The target is an ArnR1-like winged helix-turn-helix domain-containing protein from Planctomycetaceae.

Target sequence: MTDCMTDITAPRRLDDSSRRLLEAYAASTAVLLATNPEHDGRIDRLHDVDGLTDDELPMLHGQLLAAGLIEFDLNDRDGGVYSITSEGKRLLSKTSEAESESDAA

Starting nanobody binder, numbered sequentially: DVQLVESGGGSVQAGGSLRLSCAASGRTSSINYMAWFRQAPGKEREFVVAIRVSDRSPSYADSVKGRFTISVDNAKDTVYLQMNSLKPEDTAVYYCAAIRYDKDSGRISVYWGLGTQVTVSS

A model of the two together, with the target as the first chain:
Amino acid sequence: MTDCMTDITAPRRLDDSSRRLLEAYAASTAVLLATNPEHDGRIDRLHDVDGLTDDELPMLHGQLLAAGLIEFDLNDRDGGVYSITSEGKRLLSKTSEAESESDAA
Amino acid sequence: DVQLVESGGGSVQAGGSLRLSCAASGRTSSINYMAWFRQAPGKEREFVVAIRVSDRSPSYADSVKGRFTISVDNAKDTVYLQMNSLKPEDTAVYYCAAIRYDKDSGRISVYWGLGTQVTVSS
């Protein structure tokens, strides 16, 4: 039996700083999509994230990119745009497990 | 460079109402959106509502549409969230957020308040 592990499965956890940055991308994206329905969810690099210093941000972006939790696209002349991936959204939701049932009612 | 202070949280029975306020101070002149998010214990922080400051155009999450109303004062330094017909599932810490988007530089900044607790008893 291979383990596609499942179970593996101890839940993957981000450290606090990486999680803060990922949550900031998720929140900024949610606001922009709600206020601009035609927006594609790709936003410029974030700054001024609560609990994070400017010195940490490059490393944290690299960690989220390497883990596939955000992605980067170079089609903007100011260095490109970022978006949270499906895996990034899933990782934020796994800590609560309420995502899929939240609210069918 | 922007500070947000929420107030107005408290406890109320289901069906009741509360009004939250978020006062912004500091470098507020270029904030494009003000928003409310909420976080219940053990859950992710979720979007509730945003308003585009320039034209006061609101956008609501489906779960609160028709029950919650966001507004901004004339000075655009304070945002209000009127919450009516409250349900136990609205229980959460409510966070104010401000988003600055500088169209010339493309820079986006996000600022958060410390949150205010809302508790709805059945």

All structures here are computed, and the effect of each substitution is inferred from them rather than measured.

## Step 1

Binder S59, in CDR2, hydrogen-bonds to the backbone of target A34 and rests against A34 and T35. In CDR3, S109 hydrogen-bonds to target D48, while G106 and V110 only graze the target. A colleague thinks S59M + G106I + S109H + V110S binds more poorly than the starting design, our first reference. Is that so?

Prediction: Yes, binding is weaker, and the reference stays. No reliable pose emerges. Replacing two hydrogen-bonding serines with larger residues may be responsible.

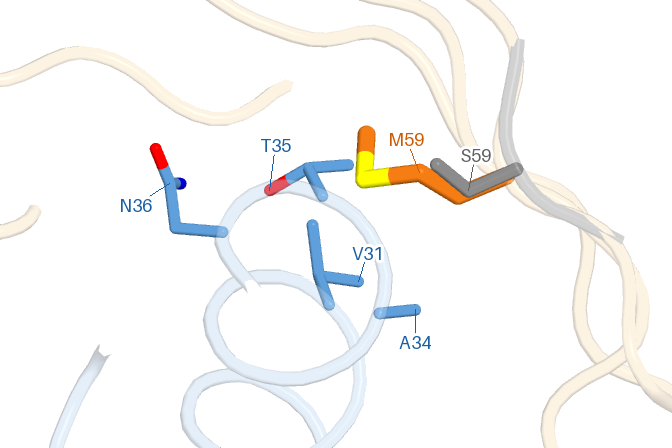
S59M laid onto the earlier pose near target A34 and T35, with the old side chain gray, the new one orange and target residues blue. Only one of the repeated predictions is pictured each time, with dashes for its possible hydrogen bonds; the discussion ignores those that don't recur across predictions.

## Step 2

Binder I108 lies against target I43, D44 and L46 and pairs with H47, backbone to backbone. V110 skims target S28, L46 and D48. Is the interaction likely to be reinforced by I108L + V110L?

Prediction: Yes, greatly, and this becomes the reference. L108 keeps its contacts except D44. L110 reaches target helix residue A24 and forms a backbone hydrogen bond with D48, while binder I99 gains target S28 and Y111 gains D50. The longer side chain at 110 may seat CDR3 better between helix and loop.

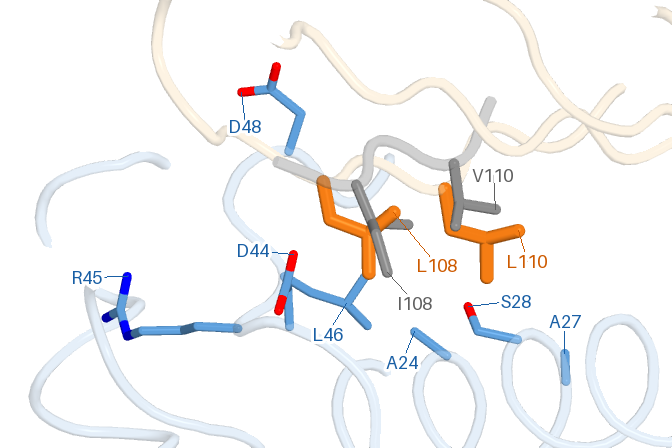
I108L + V110L beside target A24, L46 and D48.

## Step 3

Binder L108 touches target I43 and L46, and L110 touches A24. What is the verdict on L108F + L110I?

Prediction: Unfavorable, with weaker binding, so both leucines stay. F108 adds target S28, I110 still touches A24, and the backbone bonds survive. The contacts do not explain the loss.

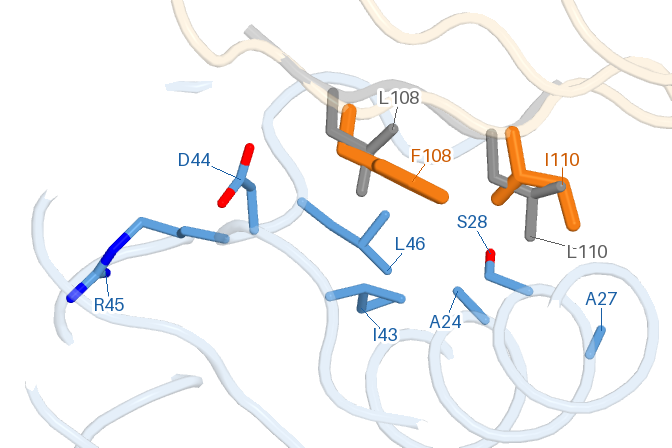
L108F + L110I among target A24, S28, I43 and L46.

## Step 4

Binder I31 in CDR1 and R56 in CDR2 have no steady target contact. In CDR3, Y101 leans on target D44, and L108 on I43 and L46. Is binding worse or better with I31F + R56G + Y101Q + L108T?

Prediction: Better, and all four enter the reference. T108 hydrogen-bonds to the backbone of target D44 and pairs with R45 as well as H47. Binder R107 gains a hydrogen bond to H47, though Y111 loses D50. Q101 only brushes target L32, and F31 and G56 stay clear. A small hydroxyl side chain plausibly suits the loop's exposed backbone, but its share of the gain is unknown.

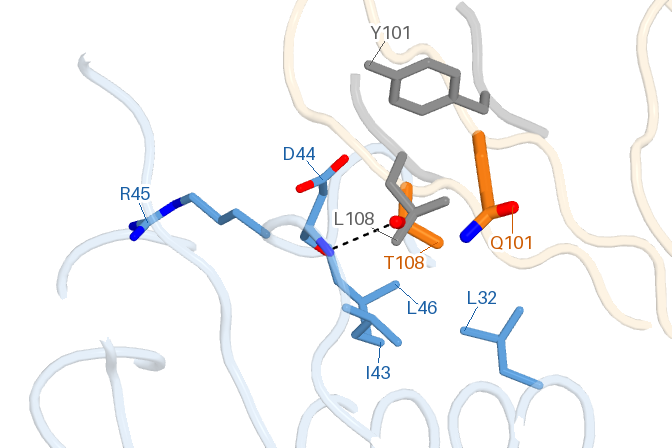
L108T and Y101Q near target L32, D44, R45 and L46.

## Step 5

Binder Y33, in CDR1, covers target V31, L32 and T35 and hydrogen-bonds to N36. D104, in CDR3, has no lasting contact. Does Y33I + D104N bind more poorly than the reference, as my colleague suspects?

Prediction: Yes, far more poorly, and it is dropped. The model finds no dependable pose. Y33I is the likelier cause, since isoleucine has neither the broad ring to cover the helix nor the hydroxyl to reach N36.

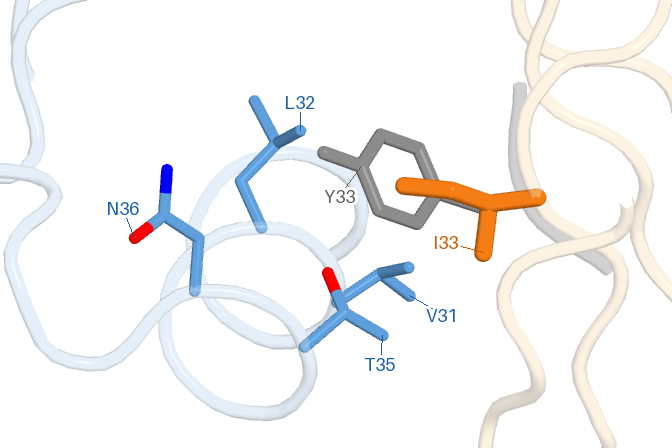
Y33I beside target V31, L32, T35 and N36.

## Step 6

Binder R107 lies along target H47 and hydrogen-bonds to it, and L110 touches A24. Is R107V + L110F likely to reinforce the interaction?

Prediction: No, it is likely undermined, and the reference holds. F110 spreads over target A24, A27 and S28, but V107 touches H47 without a hydrogen bond. Binder T108 and W112 also lose bonds to target D44 and D50. These losses may outweigh the ring's added contact.

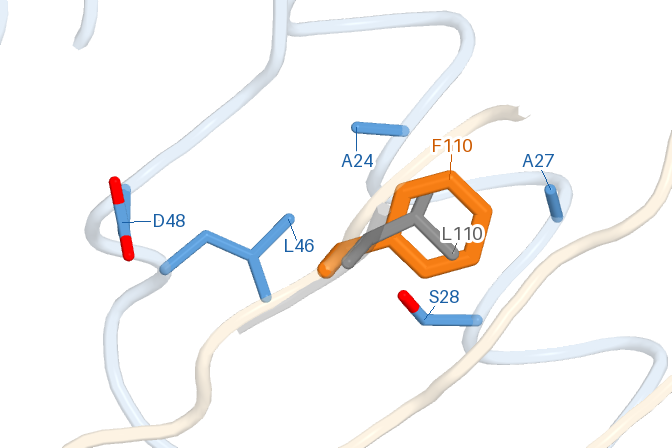
L110F against target A24, A27 and S28.

## Step 7

Binder D104 and S105 make no steady contact. T108 bonds to the backbone of target D44, R45 and H47, and L110 touches A24. What is the verdict on D104S + S105L + T108S + L110F?

Prediction: Favorable: binding improves, giving a new reference. S108 keeps those bonds, settles against target D44 and adds a bond to H47. F110 covers target A24, A27 and S28, and its backbone pairs with D48 and D50. S104 and L105 remain off the target. L110F also appears in step 6, so its value may depend on its neighbors, perhaps a retained R107 or the smaller S108.

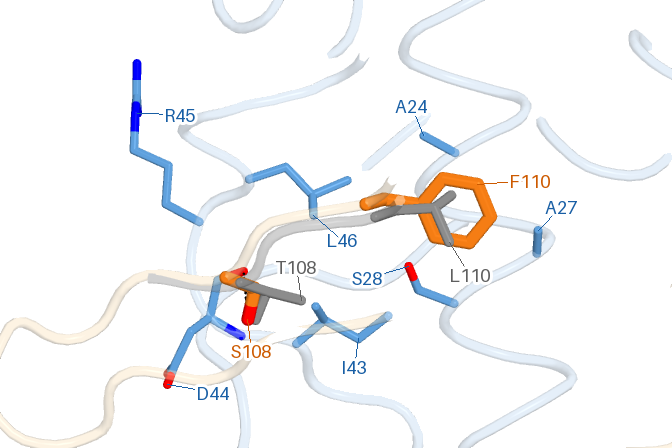
L110F and T108S near target A24, A27, S28 and D44.

## Step 8

Binder I99 sits on target S28 and V31, G106 grazes D44 and R45, and F110 covers A24, A27 and S28. Y111 touches target D48 and D50, hydrogen-bonding to D48. Is binding worse or better with I99Y + G106A + F110L + Y111N?

Prediction: Worse, so none is kept. Y99 trades target V31 for L32, and A106 stays peripheral. L110 gives up target A27, S28 and the backbone bond to D50, while N111 makes just a hydrogen bond to D50. Losing two aromatic surfaces probably loosens CDR3.

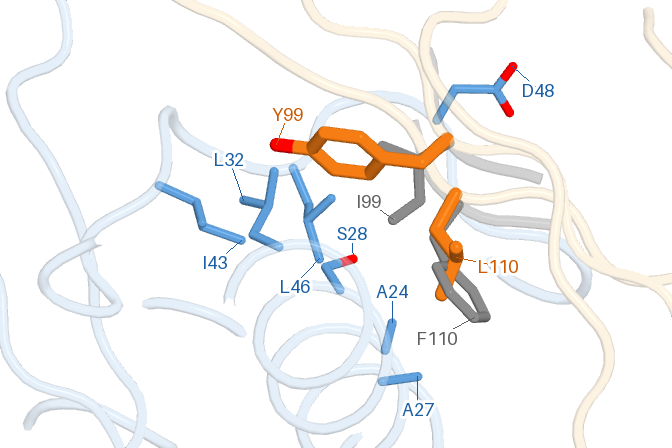
F110L and I99Y near target A24, A27, S28 and L32.

## Step 9

Binder I99 and F110 rest on the target helix around S28, while G106 skirts the loop at D44 and S108 bonds to it. My colleague expects I99Q + G106H + S108W + F110I to bind more poorly than the reference. Do you agree?

Prediction: Yes, binding is much weaker, and the reference stands. Q99 keeps its helix contacts and H106 reaches target D78. W108 touches target S28, I43, D44 and L46 but lacks serine's hydrogen bond to D44, and I110 hardly meets the target. A bulky ring at 108 may wedge the partners apart, which would also fit step 3.

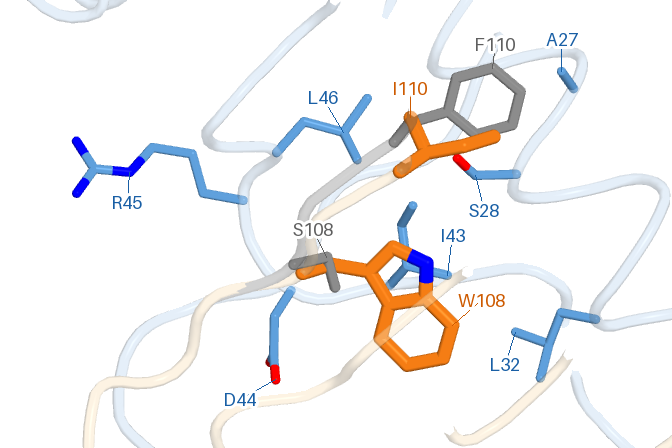
S108W and F110I among target A27, S28, I43 and L46.

## Step 10

Binder R107 rests on target H47, and S109 on D48. Is the interaction likely to be reinforced by R107Y + S109E?

Prediction: No, it is likely weakened, and the pair is discarded. Y107 still touches H47, but E109 brings a negative charge next to target D48, and binder I99 and F110 both lose target S28. Repulsion from the acidic loop is a reasonable explanation.

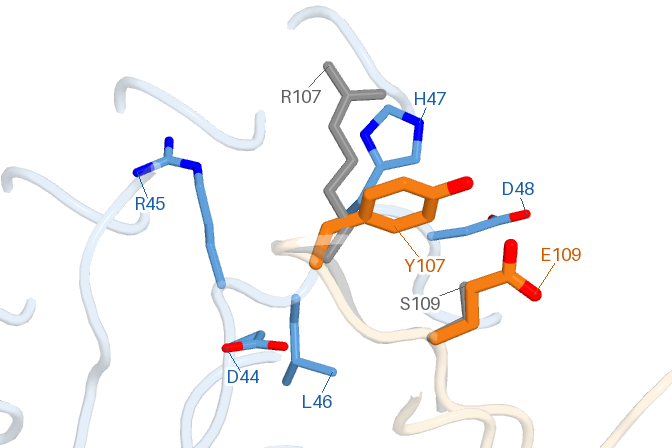
R107Y + S109E beside target H47 and D48.

## Step 11

Binder Y33 spans target V31 to N36, and A50, in CDR2, grazes V31 and T35. G106 lies near target D44, and F110 covers A24, A27 and S28. What is the verdict on Y33T + A50L + G106D + F110M?

Prediction: Very unfavorable, with much weaker binding and no change of reference. No convincing pose remains. Removing two rings from the helix face probably matters, and D106 could be repelled by D44.

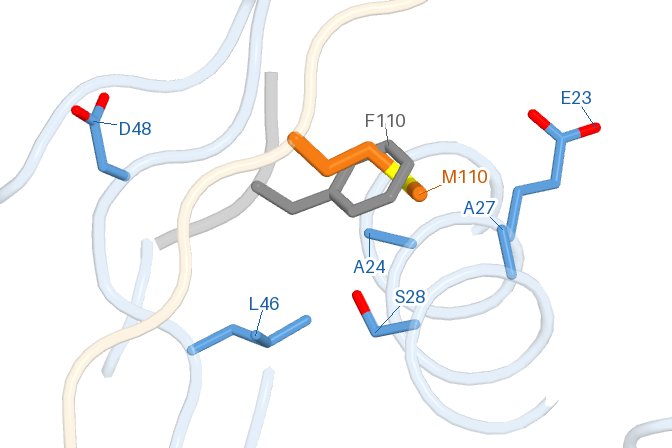
F110M near target A24, A27 and S28.

## Step 12

Binder Y33 holds target V31, L32, T35 and N36. K103 skims target D44, R107 touches H47, and S108 bonds along that loop. Is binding worse or better with Y33R + K103P + R107N + S108L?

Prediction: Far worse, so the reference is retained. The binder adopts a different pose, with R33 forming a salt bridge to target E87, L108 on L14 and A67, and P103 and N107 making only glancing contact. The move suggests that the original site has lost its anchors.

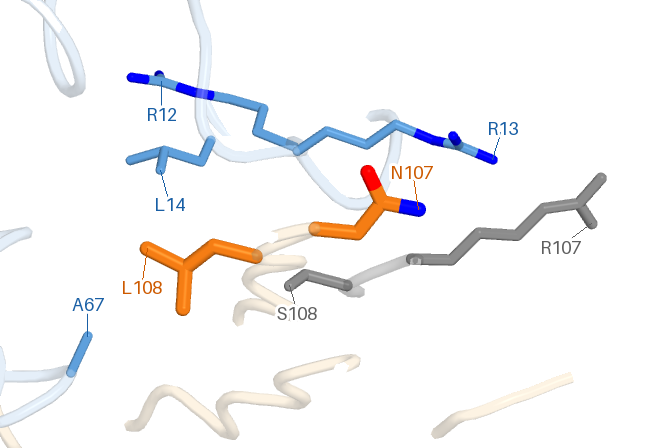
S108L and R107N near target R13, L14 and A67, with the old binder laid onto the new pose.

## Step 13

Binder F110 lies over target A24, A27 and S28, and Y111 over D48 and D50. Is my colleague justified in thinking F110N + Y111E binds more poorly than the reference?

Prediction: Yes, binding falls, and neither is adopted. N110 hydrogen-bonds to target S28 and the A24 backbone but loses A27 and the D50 pairing. E111 sits close to both aspartates. The new polar bonds apparently cannot offset the lost rings and the charge repulsion.

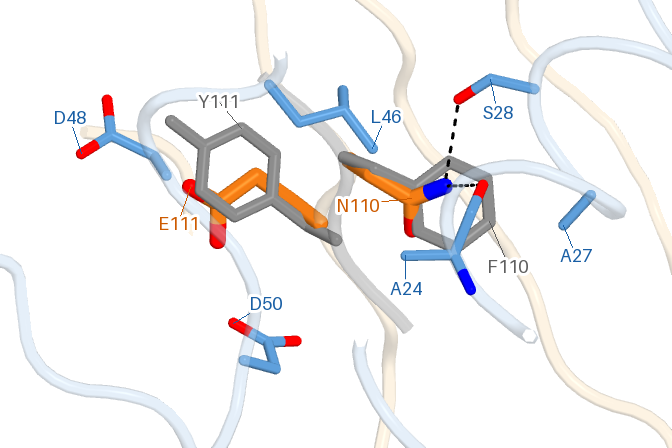
F110N + Y111E beside target A24, S28, D48 and D50.

## Step 14

Binder Y33 covers the target helix at V31, L32 and T35. Along the target loop, G106 grazes D44, R107 touches H47, and Y111 holds D48 and D50. Is Y33G + G106N + R107H + Y111K likely to reinforce the interaction?

Prediction: No, it is severely undermined, and the reference stays. The pose shifts and G33 loses steady contact. N106 pairs with target D44, H107 moves to L46, and K111 scarcely reaches the aspartates despite its opposite charge. Losing both tyrosines is the probable cause.

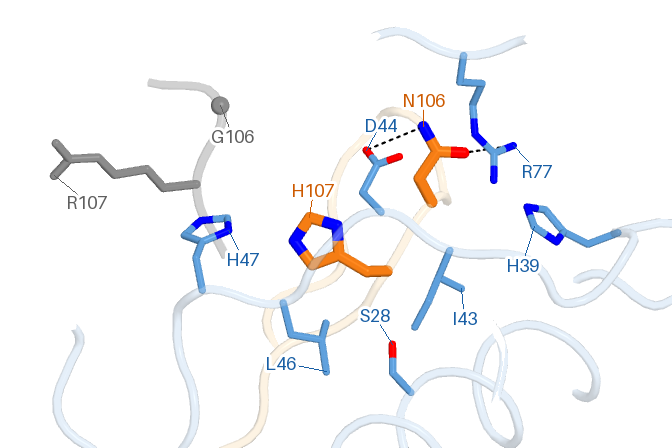
G106N and R107H near target D44, L46 and H47, with the old binder laid onto the new pose.

## Step 15

Binder S59 bonds to the backbone of target A34, R107 touches H47, S109 touches D48, and F110 covers A24, A27 and S28. What is the verdict on S59V + R107M + S109R + F110T?

Prediction: Strongly unfavorable, with much weaker binding, so it is set aside. No trustworthy pose is found, although arginine might seem to suit D48. As in step 1, both serines are replaced, and here the ring at 110 goes too. Their separate costs cannot be told apart.

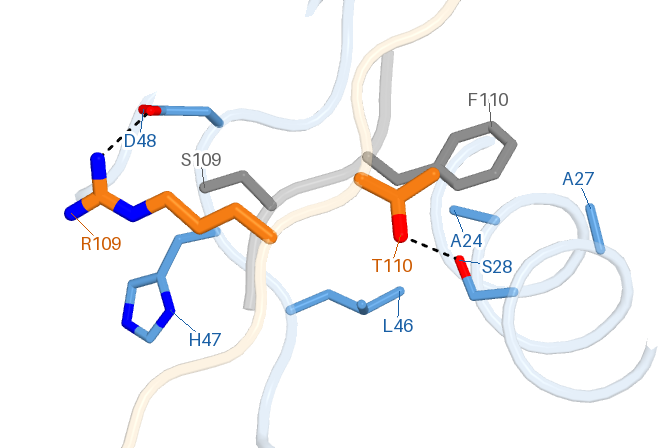
F110T and S109R near target A24, S28 and D48.

## Step 16

Binder G106 lies beside target D44 and R45, R107 touches H47, S108 bonds to the loop backbone, and F110 rests on A24, A27 and S28. Is binding worse or better with G106D + R107E + S108T + F110H?

Prediction: Worse, and the reference is unchanged. E107 hydrogen-bonds to target H47 and T108 keeps the main loop bonds. H110 bonds to target S28 but loses A27, and D106 approaches target D44 and D78. Like-charge repulsion and reduced helix coverage may both contribute.

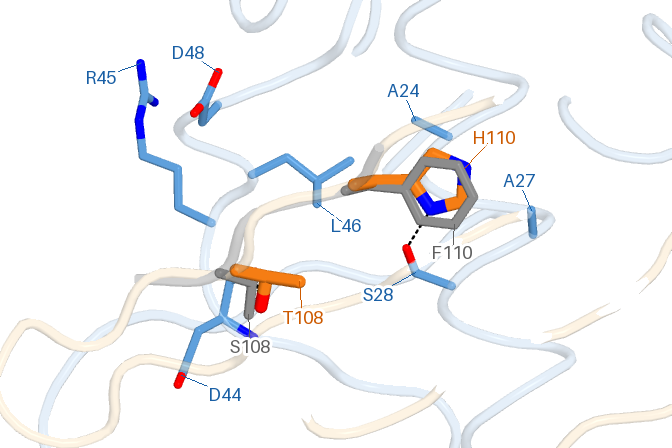
F110H and S108T near target A24, S28, D44 and L46.

## What the target wants

The best design is that of step 7, with a confidently modelled interface and predicted binding far stronger than at the start. It carries I31F + R56G + Y101Q + D104S + S105L + I108S + V110F.

Final sequence: DVQLVESGGGSVQAGGSLRLSCAASGRTSSFNYMAWFRQAPGKEREFVVAIRVSDGSPSYADSVKGRFTISVDNAKDTVYLQMNSLKPEDTAVYYCAAIRQDKSLGRSSFYWGLGTQVTVSS

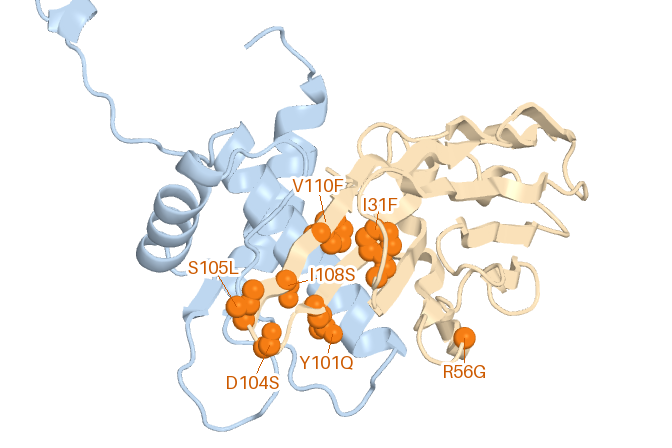
The final complex, target pale blue and binder pale orange, with side chains that differ from the start as orange spheres.

The predictions favor a binder that grips both the target helix from A24 to T35 and the acidic loop from I43 to D50. On the helix, they favor tyrosine at binder position 33, phenylalanine at 110, isoleucine at 99 and a small hydrogen-bonding serine at 59. Binder F37, F47, R52 and W112 also contact this helix, and E44 bonds to target S93, but these go untested.

Along the loop, they favor backbone pairing through binder 108 and 110, with serine or threonine at 108, arginine at 107, serine at 109 and tyrosine at 111. They disfavor replacing Y33, placing a large ring at 108, and adding acidic residues at 106, 109 or 111, near the target's aspartates. Positive charges at 109 or 111 bring no predicted rescue. Every step combines substitutions, so each single-position preference remains an inference.